Scientist: The target is a DUF2780 domain-containing protein from Planctomycetales.

Target sequence: MEIVEYLVEELGVSTRQAQGGAGLLLEFTQQRLDSEDFIRVANCLPAISDIIGKAPKIQYRPPRPLREKFSSLFGGLGGLAGLAETFERLGCDKVMIRKFVDAIIRFFRMKGGEEISSMLIHVLK

Starting minibinder: PSPGEREARLQELKRQLRELMRDIAAVLREVLAEMERRGPDDPELQQQVGGLFYLVRNIRIEVRDQPRAMRVFEEGEREILRIYNDFVANN

Modelled complex:
């Protein structure tokens, strides 16, 4: 709710795009942080479980060797390769994905300070 | 970076992209062959095909702004689609 309104205002995206994009990236974060660290992130955003629960579902996962070759070739985050088409289906291109990442980090810096934003930077950048 | 360095990076990108597209086609052939043995309605095999096409679409997103890489992608994409369409037509 609060983060969704923030993303709409900061990025100029629709509510559906903000809900979907936040859900995808927060679910990705949940999968990469240990439970203790994720609980600390979640304390900054009480609605986080609802937002993750409403994320678009990714039913298709390419084989790991192919995901790794993709990541080697295009850089960065092999796991995010699985999100790019889902973002595209939300109407969000690669540039907008990066804007989502930056805005989410800023939101959590405001809510939980540098300690919390550093956890998100480590996972998403 | 110098013009020579940019050209070398592009040629390496094209080489690696061609290899990745060939690897996807090879995995697709293996999955489709298994579908012929086990039946096309197997959910696990359906998910594997979906994962391969999901990867192909993400590759398109990455290369769509570089016309020379995009042409390499399109060559690989056409072959992948030919493999799949032949399977669908025969099943």
């Amino acid at each position: 709710m609060e983060i969704v309104e923030y993303l709409v205002e900061e990025l100029g995206v629709s509510t559906r795009q903000a809900q979907g994009g936040a859900g995808l990236l927060l679910e990705f974060t949940q999968q990469r942080l240990d439970s203790e660290d994720f609980i600390r992130v979640a304390n900054c955003l009480p609605a986080i479980s609802d937002i993750i629960g409403k994320a678009p579902k990714i039913q298709y996962r390419p084989p790991r060797p192919l995901r790794e070759k993709f990541s080697s070739l295009f850089g960065g985050l092999g796991g995010l390769a699985g999100l790019a088409e889902t973002f595209e289906r939300l109407g969000c291109d690669k540039v907008m994905i990066r804007k989502f990442v930056d805005a989410i980090i800023r939101f959590f810096r405001m809510k939980g300070g540098e300690e919390i934003s550093s956890m998100l930077i480590h996972v998403l950048k | 970076p110098s013009p020579g360095e940019r050209e070398a990076r592009l040629q390496e990108l094209k080489r690696q992209l061609r290899e990745l597209m060939r690897d996807i086609a090879a995995v697709l052939r293996e999955v489709l062959a298994e579908m012929e043995r086990r039946g096309p309605d197997d959910p696990e095999l359906q998910q594997q095909v979906g994962g391969l096409f999901y990867l192909v679409r993400n590759i398109r997103i990455e290369v769509r702004d570089q016309p020379r890489a995009m042409r390499v992608f399109e060559e690989g994409e056409r072959e992948i689609l030919r493999i799949y369409n032949d399977f669908v037509a025969n099943n």

Structures and binding effects here are model predictions, so experiments might show something different.

The first trial is G51N, in the binder's second helix. What happens?

Colleague: Predicted affinity falls sharply. Glycine, which has no side chain, only grazes the target's Y60, R61 and P62 loop. With asparagine the complex cannot be modelled reliably, so the cause is unclear. The starting design remains the parent.

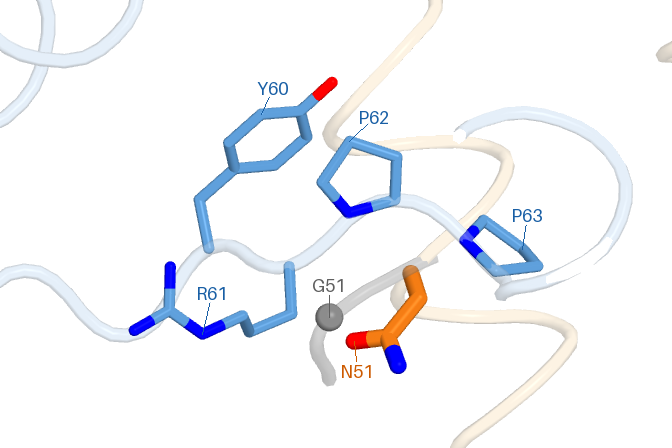
G51N near target Y60, R61 and P62, with the old side chain gray, the new one orange and target residues blue. In every panel, a dashed line is a polar contact in that particular model; the text follows the consensus of the predictions, so the two can differ.

Scientist: What about L55W, a turn further along?

Colleague: It is far inferior by the score. The leucine nestles against the target's P62, L66 and F70. Tryptophan may be too bulky for that hydrophobic patch, though its placement is uncertain.

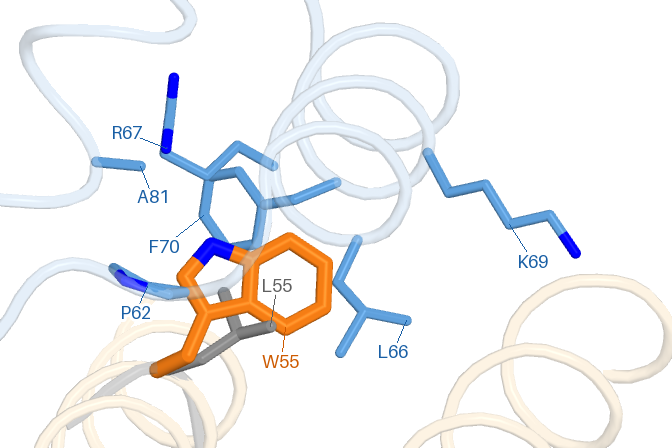
L55W overlaid on the parent's pose, near target P62, L66 and F70.

Scientist: Next come L13D in the first helix and Y54H in the second.

Colleague: Predicted affinity drops steeply. L13 touches the target's L73, while Y54 lies against I58, Y60 and E85 and hydrogen-bonds to the G82 backbone. No dependable pose emerges, and either a charge beside leucine or a smaller ring could be responsible.

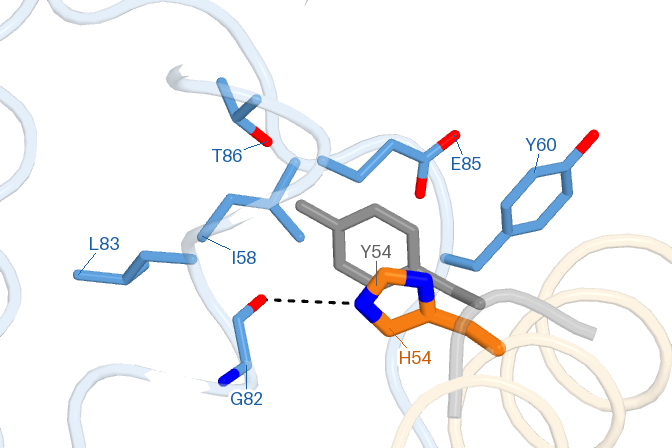
Y54H with target I58, Y60, G82 and E85.

Scientist: And L13F with E62D?

Colleague: That pair is inferior by the score. L13 meets the target's L73, and E62 reaches across F70 and F74 to a salt bridge with K94. Aspartate keeps the charge with less reach and phenylalanine adds bulk, but the uncertain structure cannot separate their effects.

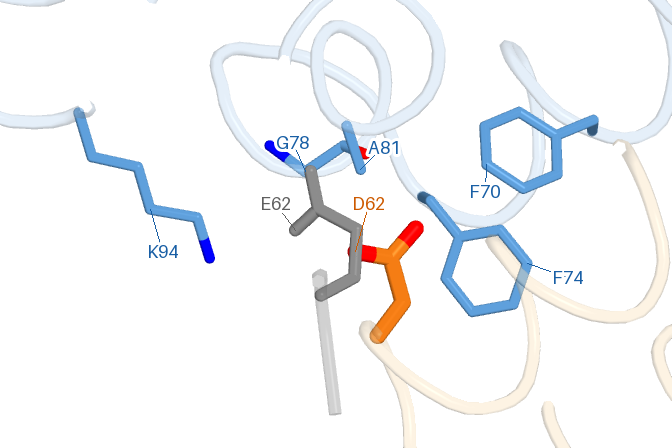
E62D with target F70, F74 and K94.

Scientist: How do L55I and R57K fare?

Colleague: Predicted affinity falls. Isoleucine branches closer to the backbone than leucine, which might alter the fit against the target's P62, L66 and F70. Lysine lacks the flat guanidinium group of R57, which rests against target E85. Without a trustworthy pose, both explanations are guesses.

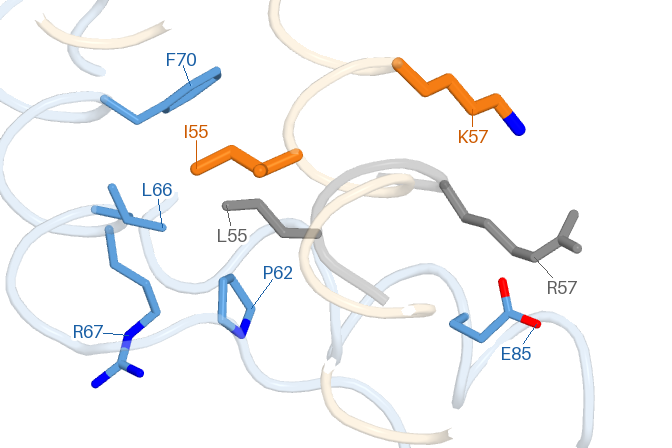
L55I and R57K with target P62, L66, F70 and E85.

Scientist: What of Q16L together with R57N?

Colleague: The variant is inferior to the parent by the score. Leucine might seem a natural partner for the target's L73, which Q16 touches, but asparagine removes a long, positive side chain beside target E85. The new contacts are unresolved, and the parent is still unchanged.

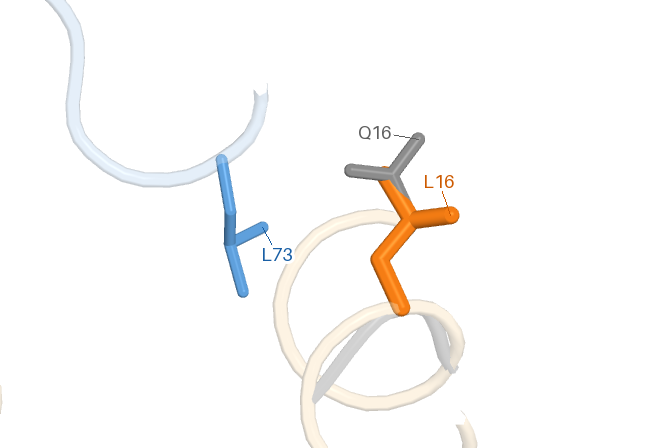
Q16L overlaid on the parent's pose, beside target L73.

Scientist: What does E62M do, in the second helix?

Colleague: Predicted affinity rises greatly. Methionine gives up the salt bridge to the target's K94 but still touches F70 and F74, adds packing against L77, A81 and K94, and hydrogen-bonds to K94 through its backbone. A flexible, nonpolar side chain probably suits this greasy site better than a carboxylate.

Nearby, binder D65 takes over the salt bridge, and binder N58 gains contact with target G82 and a hydrogen bond to the A84 backbone. This becomes the parent.

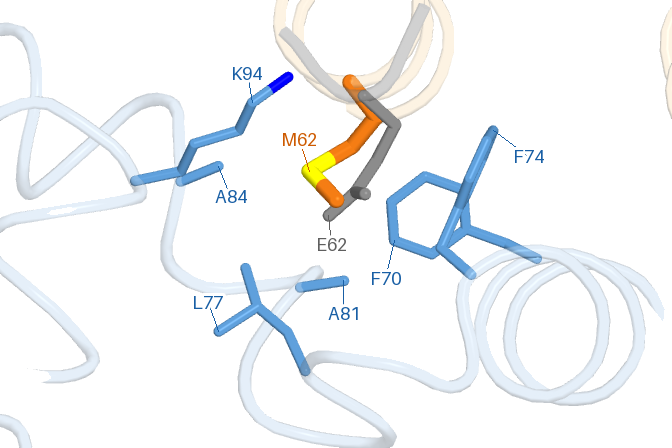
E62M with target F70, F74, L77, A81 and K94.

Scientist: On that parent, what about L55F?

Colleague: Predicted affinity falls a long way. Phenylalanine keeps leucine's partners, the target's P62, L66 and F70, but binder L52 loses target P63, and binder Y54 loses Y60 and P62. The larger side chain may push its neighbors off the loop, which would also fit the tryptophan result.

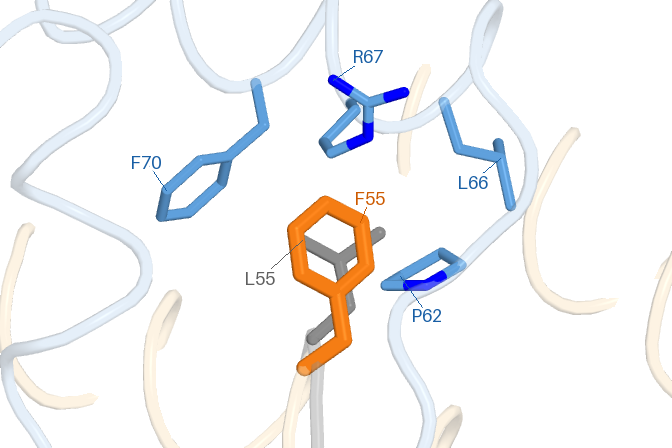
L55F with target P62, L66 and F70.

Scientist: And L55E combined with R64Q?

Colleague: By the score, it is much inferior. Glutamate brings charge to leucine's hydrophobic site, and glutamine cannot keep R64's salt bridge with the target's E88. Either could hurt, and the model finds no convincing arrangement.

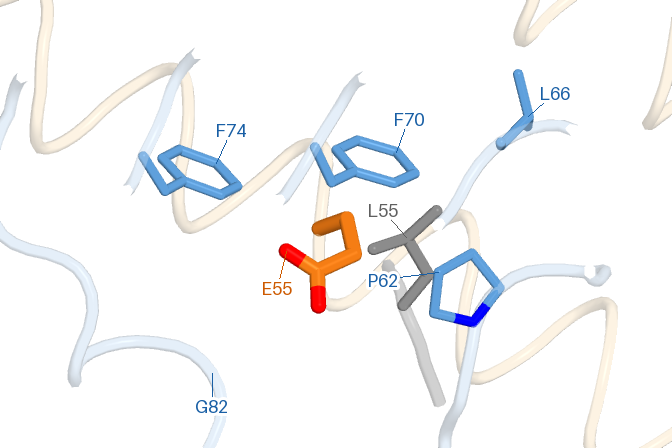
L55E with target P62, L66 and F70.

Scientist: The next trial pairs V27E, in the first helix, with G51N.

Colleague: Predicted affinity rises. Glutamate keeps valine's contact with the target's L66. Where glycine only brushed the loop, N51 now sits against Y60, R61 and P62 and hydrogen-bonds to the R61 backbone. Binder Q47 loses its contact with target Y60, and binder Y54 its hydrogen bond to T86. Both replacements join E62M in the parent.

Scientist: Why does G51N fare differently this time?

Colleague: Perhaps M62 steadies a pose in which the amide can reach the loop backbone, or perhaps E27 matters. Neither new replacement is tried alone on the M62 design, so the credit stays with the pair.

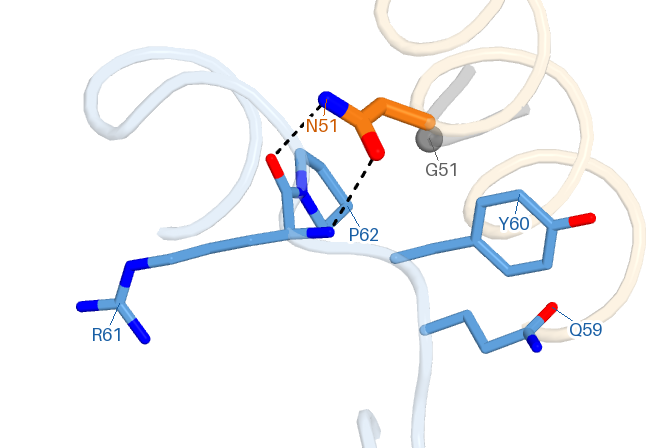
G51N with target Q59, Y60, R61 and P62.

Scientist: What happens with I59E and I61M?

Colleague: There is a large fall in predicted affinity. E59 still meets the target's F70, but sets a charge against an aromatic face. M61 retains target A84 and E88 while losing E85 and the backbone hydrogen bond to K94, and binder M62 no longer packs against K94. Either replacement might unsettle this end of the helix.

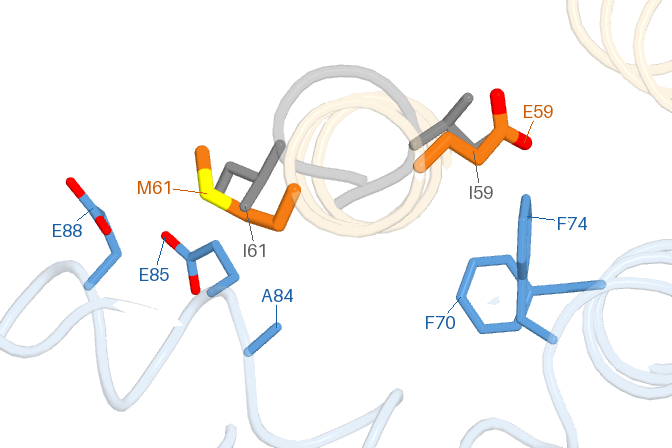
I61M and I59E with target F70, A84, E85 and E88.

Scientist: And D42H, in a binder loop?

Colleague: Predicted affinity is essentially unchanged. Neither side chain makes lasting contact with the target, which probably explains why losing the charge matters little. The parent keeps D42.

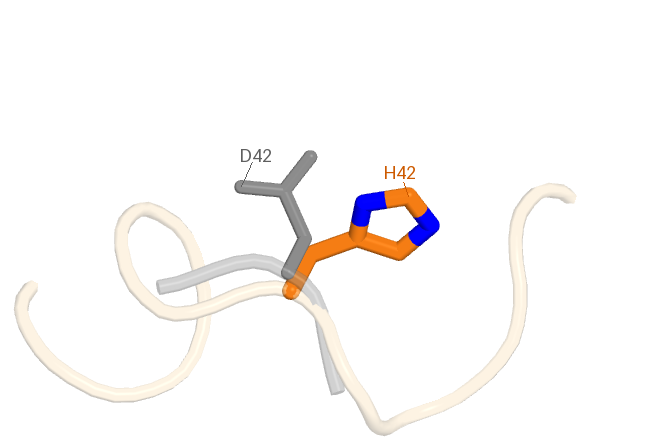
D42H, with no target residue close enough to draw.

Scientist: How about L17I with R57Y?

Colleague: The pair is far inferior by the score. Isoleucine only skims the target's L73 and F74, where leucine sat against L73. Tyrosine touches target E85 but cannot form arginine's salt bridge. Binder N58 gains L77 and binder I59 gains F74, while E27 loses L66 and N58 loses G82 and its A84 hydrogen bond. This suggests a shifted fit, which either replacement could cause.

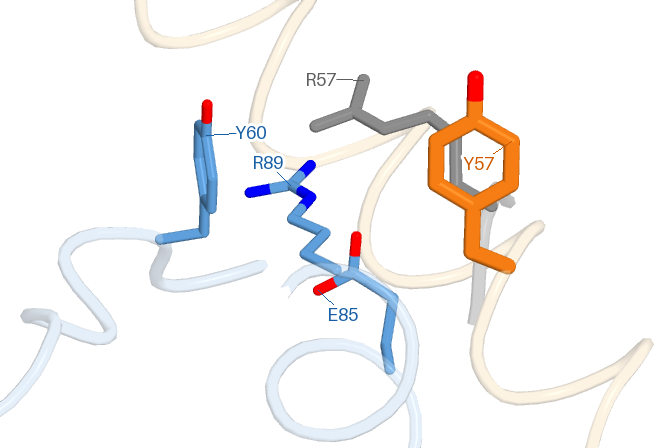
R57Y with target Y60, E85 and R89.

Scientist: What about D23Q and I24R, both in the first helix?

Colleague: Predicted affinity falls heavily. D23 forms a salt bridge with the target's K69, and I24 covers L66. Removing a negative charge and adding a positive one near that lysine looks unfavorable, as does losing the nonpolar contact, but the pose is too uncertain to confirm either.

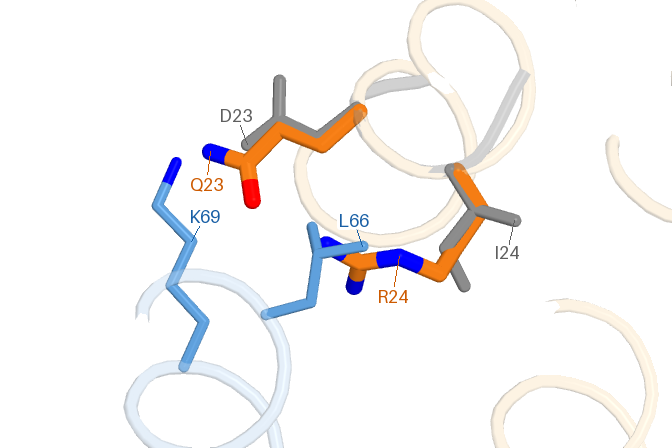
D23Q and I24R overlaid on the parent's pose, near target L66 and K69.

Scientist: And Y54N?

Colleague: It is inferior by the score, by a wide margin. Tyrosine spans the target's I58, Y60, P62 and E85 and hydrogen-bonds to the G82 backbone. Asparagine keeps only Y60, probably because it is too short to bridge these regions. Binder I59 gains target F74, but Q47 and M62 lose their hydrogen bonds to target Q59 and K94.

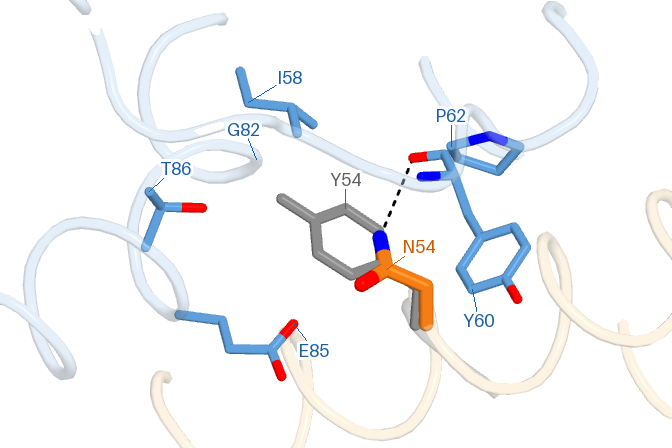
Y54N with target I58, Y60, P62, G82 and E85.

Scientist: What follows from E19Q with R57H?

Colleague: Predicted affinity falls. Q19 loses the salt bridge with the target's K69 and finds no stable partner. Histidine, usually neutral, touches target E85 without arginine's salt bridge. Binder Y54 gains a hydrogen bond to T86 and I59 gains contact with F74, but these apparently do not make up for the lost charge pairs.

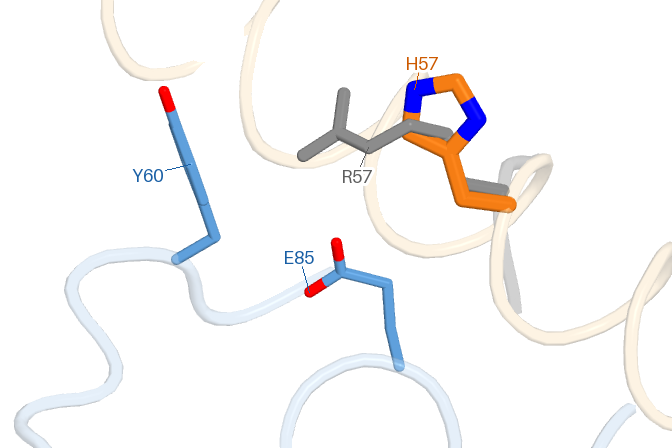
R57H with target Y60 and E85.

Scientist: Which design is best overall?

Colleague: The one carrying V27E, G51N and E62M, which is far superior to the start by the score and has a confidently modelled interface.

Final sequence: PSPGEREARLQELKRQLRELMRDIAAELREVLAEMERRGPDDPELQQQVGNLFYLVRNIRIMVRDQPRAMRVFEEGEREILRIYNDFVANN

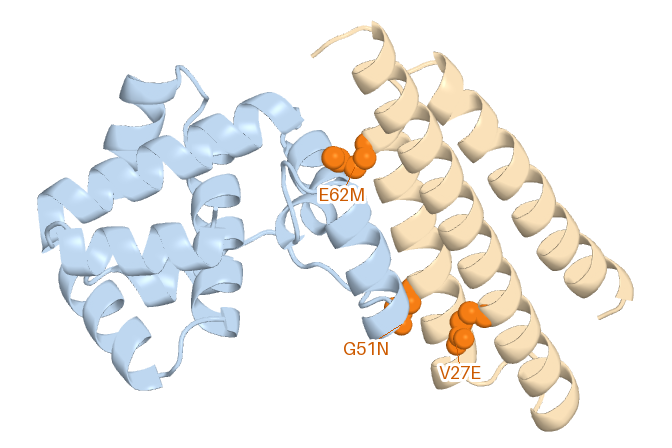
The final complex, with the target pale blue, the binder pale orange and side chains that differ from the start as orange spheres.

Scientist: So what does this target want from a binder?

Colleague: The predictions favor a hydrophobic center with matched charges around it. The clearest preferences are methionine at binder position 62, against the target's F70, F74, L77 and A81; leucine at 55, against P62, L66 and F70; and tyrosine at 54, spanning the Y60 loop and G82. N51 adds a hydrogen bond to that loop, but is favored only alongside E27 and M62.

Evidence for the rest comes from paired replacements or contacts alone. It supports nonpolar binder residues at 13 and 17 for target L73, at 24 for L66, at 59 for F70 and at 61 for A84, with N58 hydrogen-bonding to the target backbone. Binder E19 and D23 complement K69, R57 and R64 complement E85 and E88, and D65 complements K94.

The predictions argue against aromatic bulk at 55 and a short side chain at 54 and, less directly, against adding charge to the hydrophobic center or removing the salt bridges around it.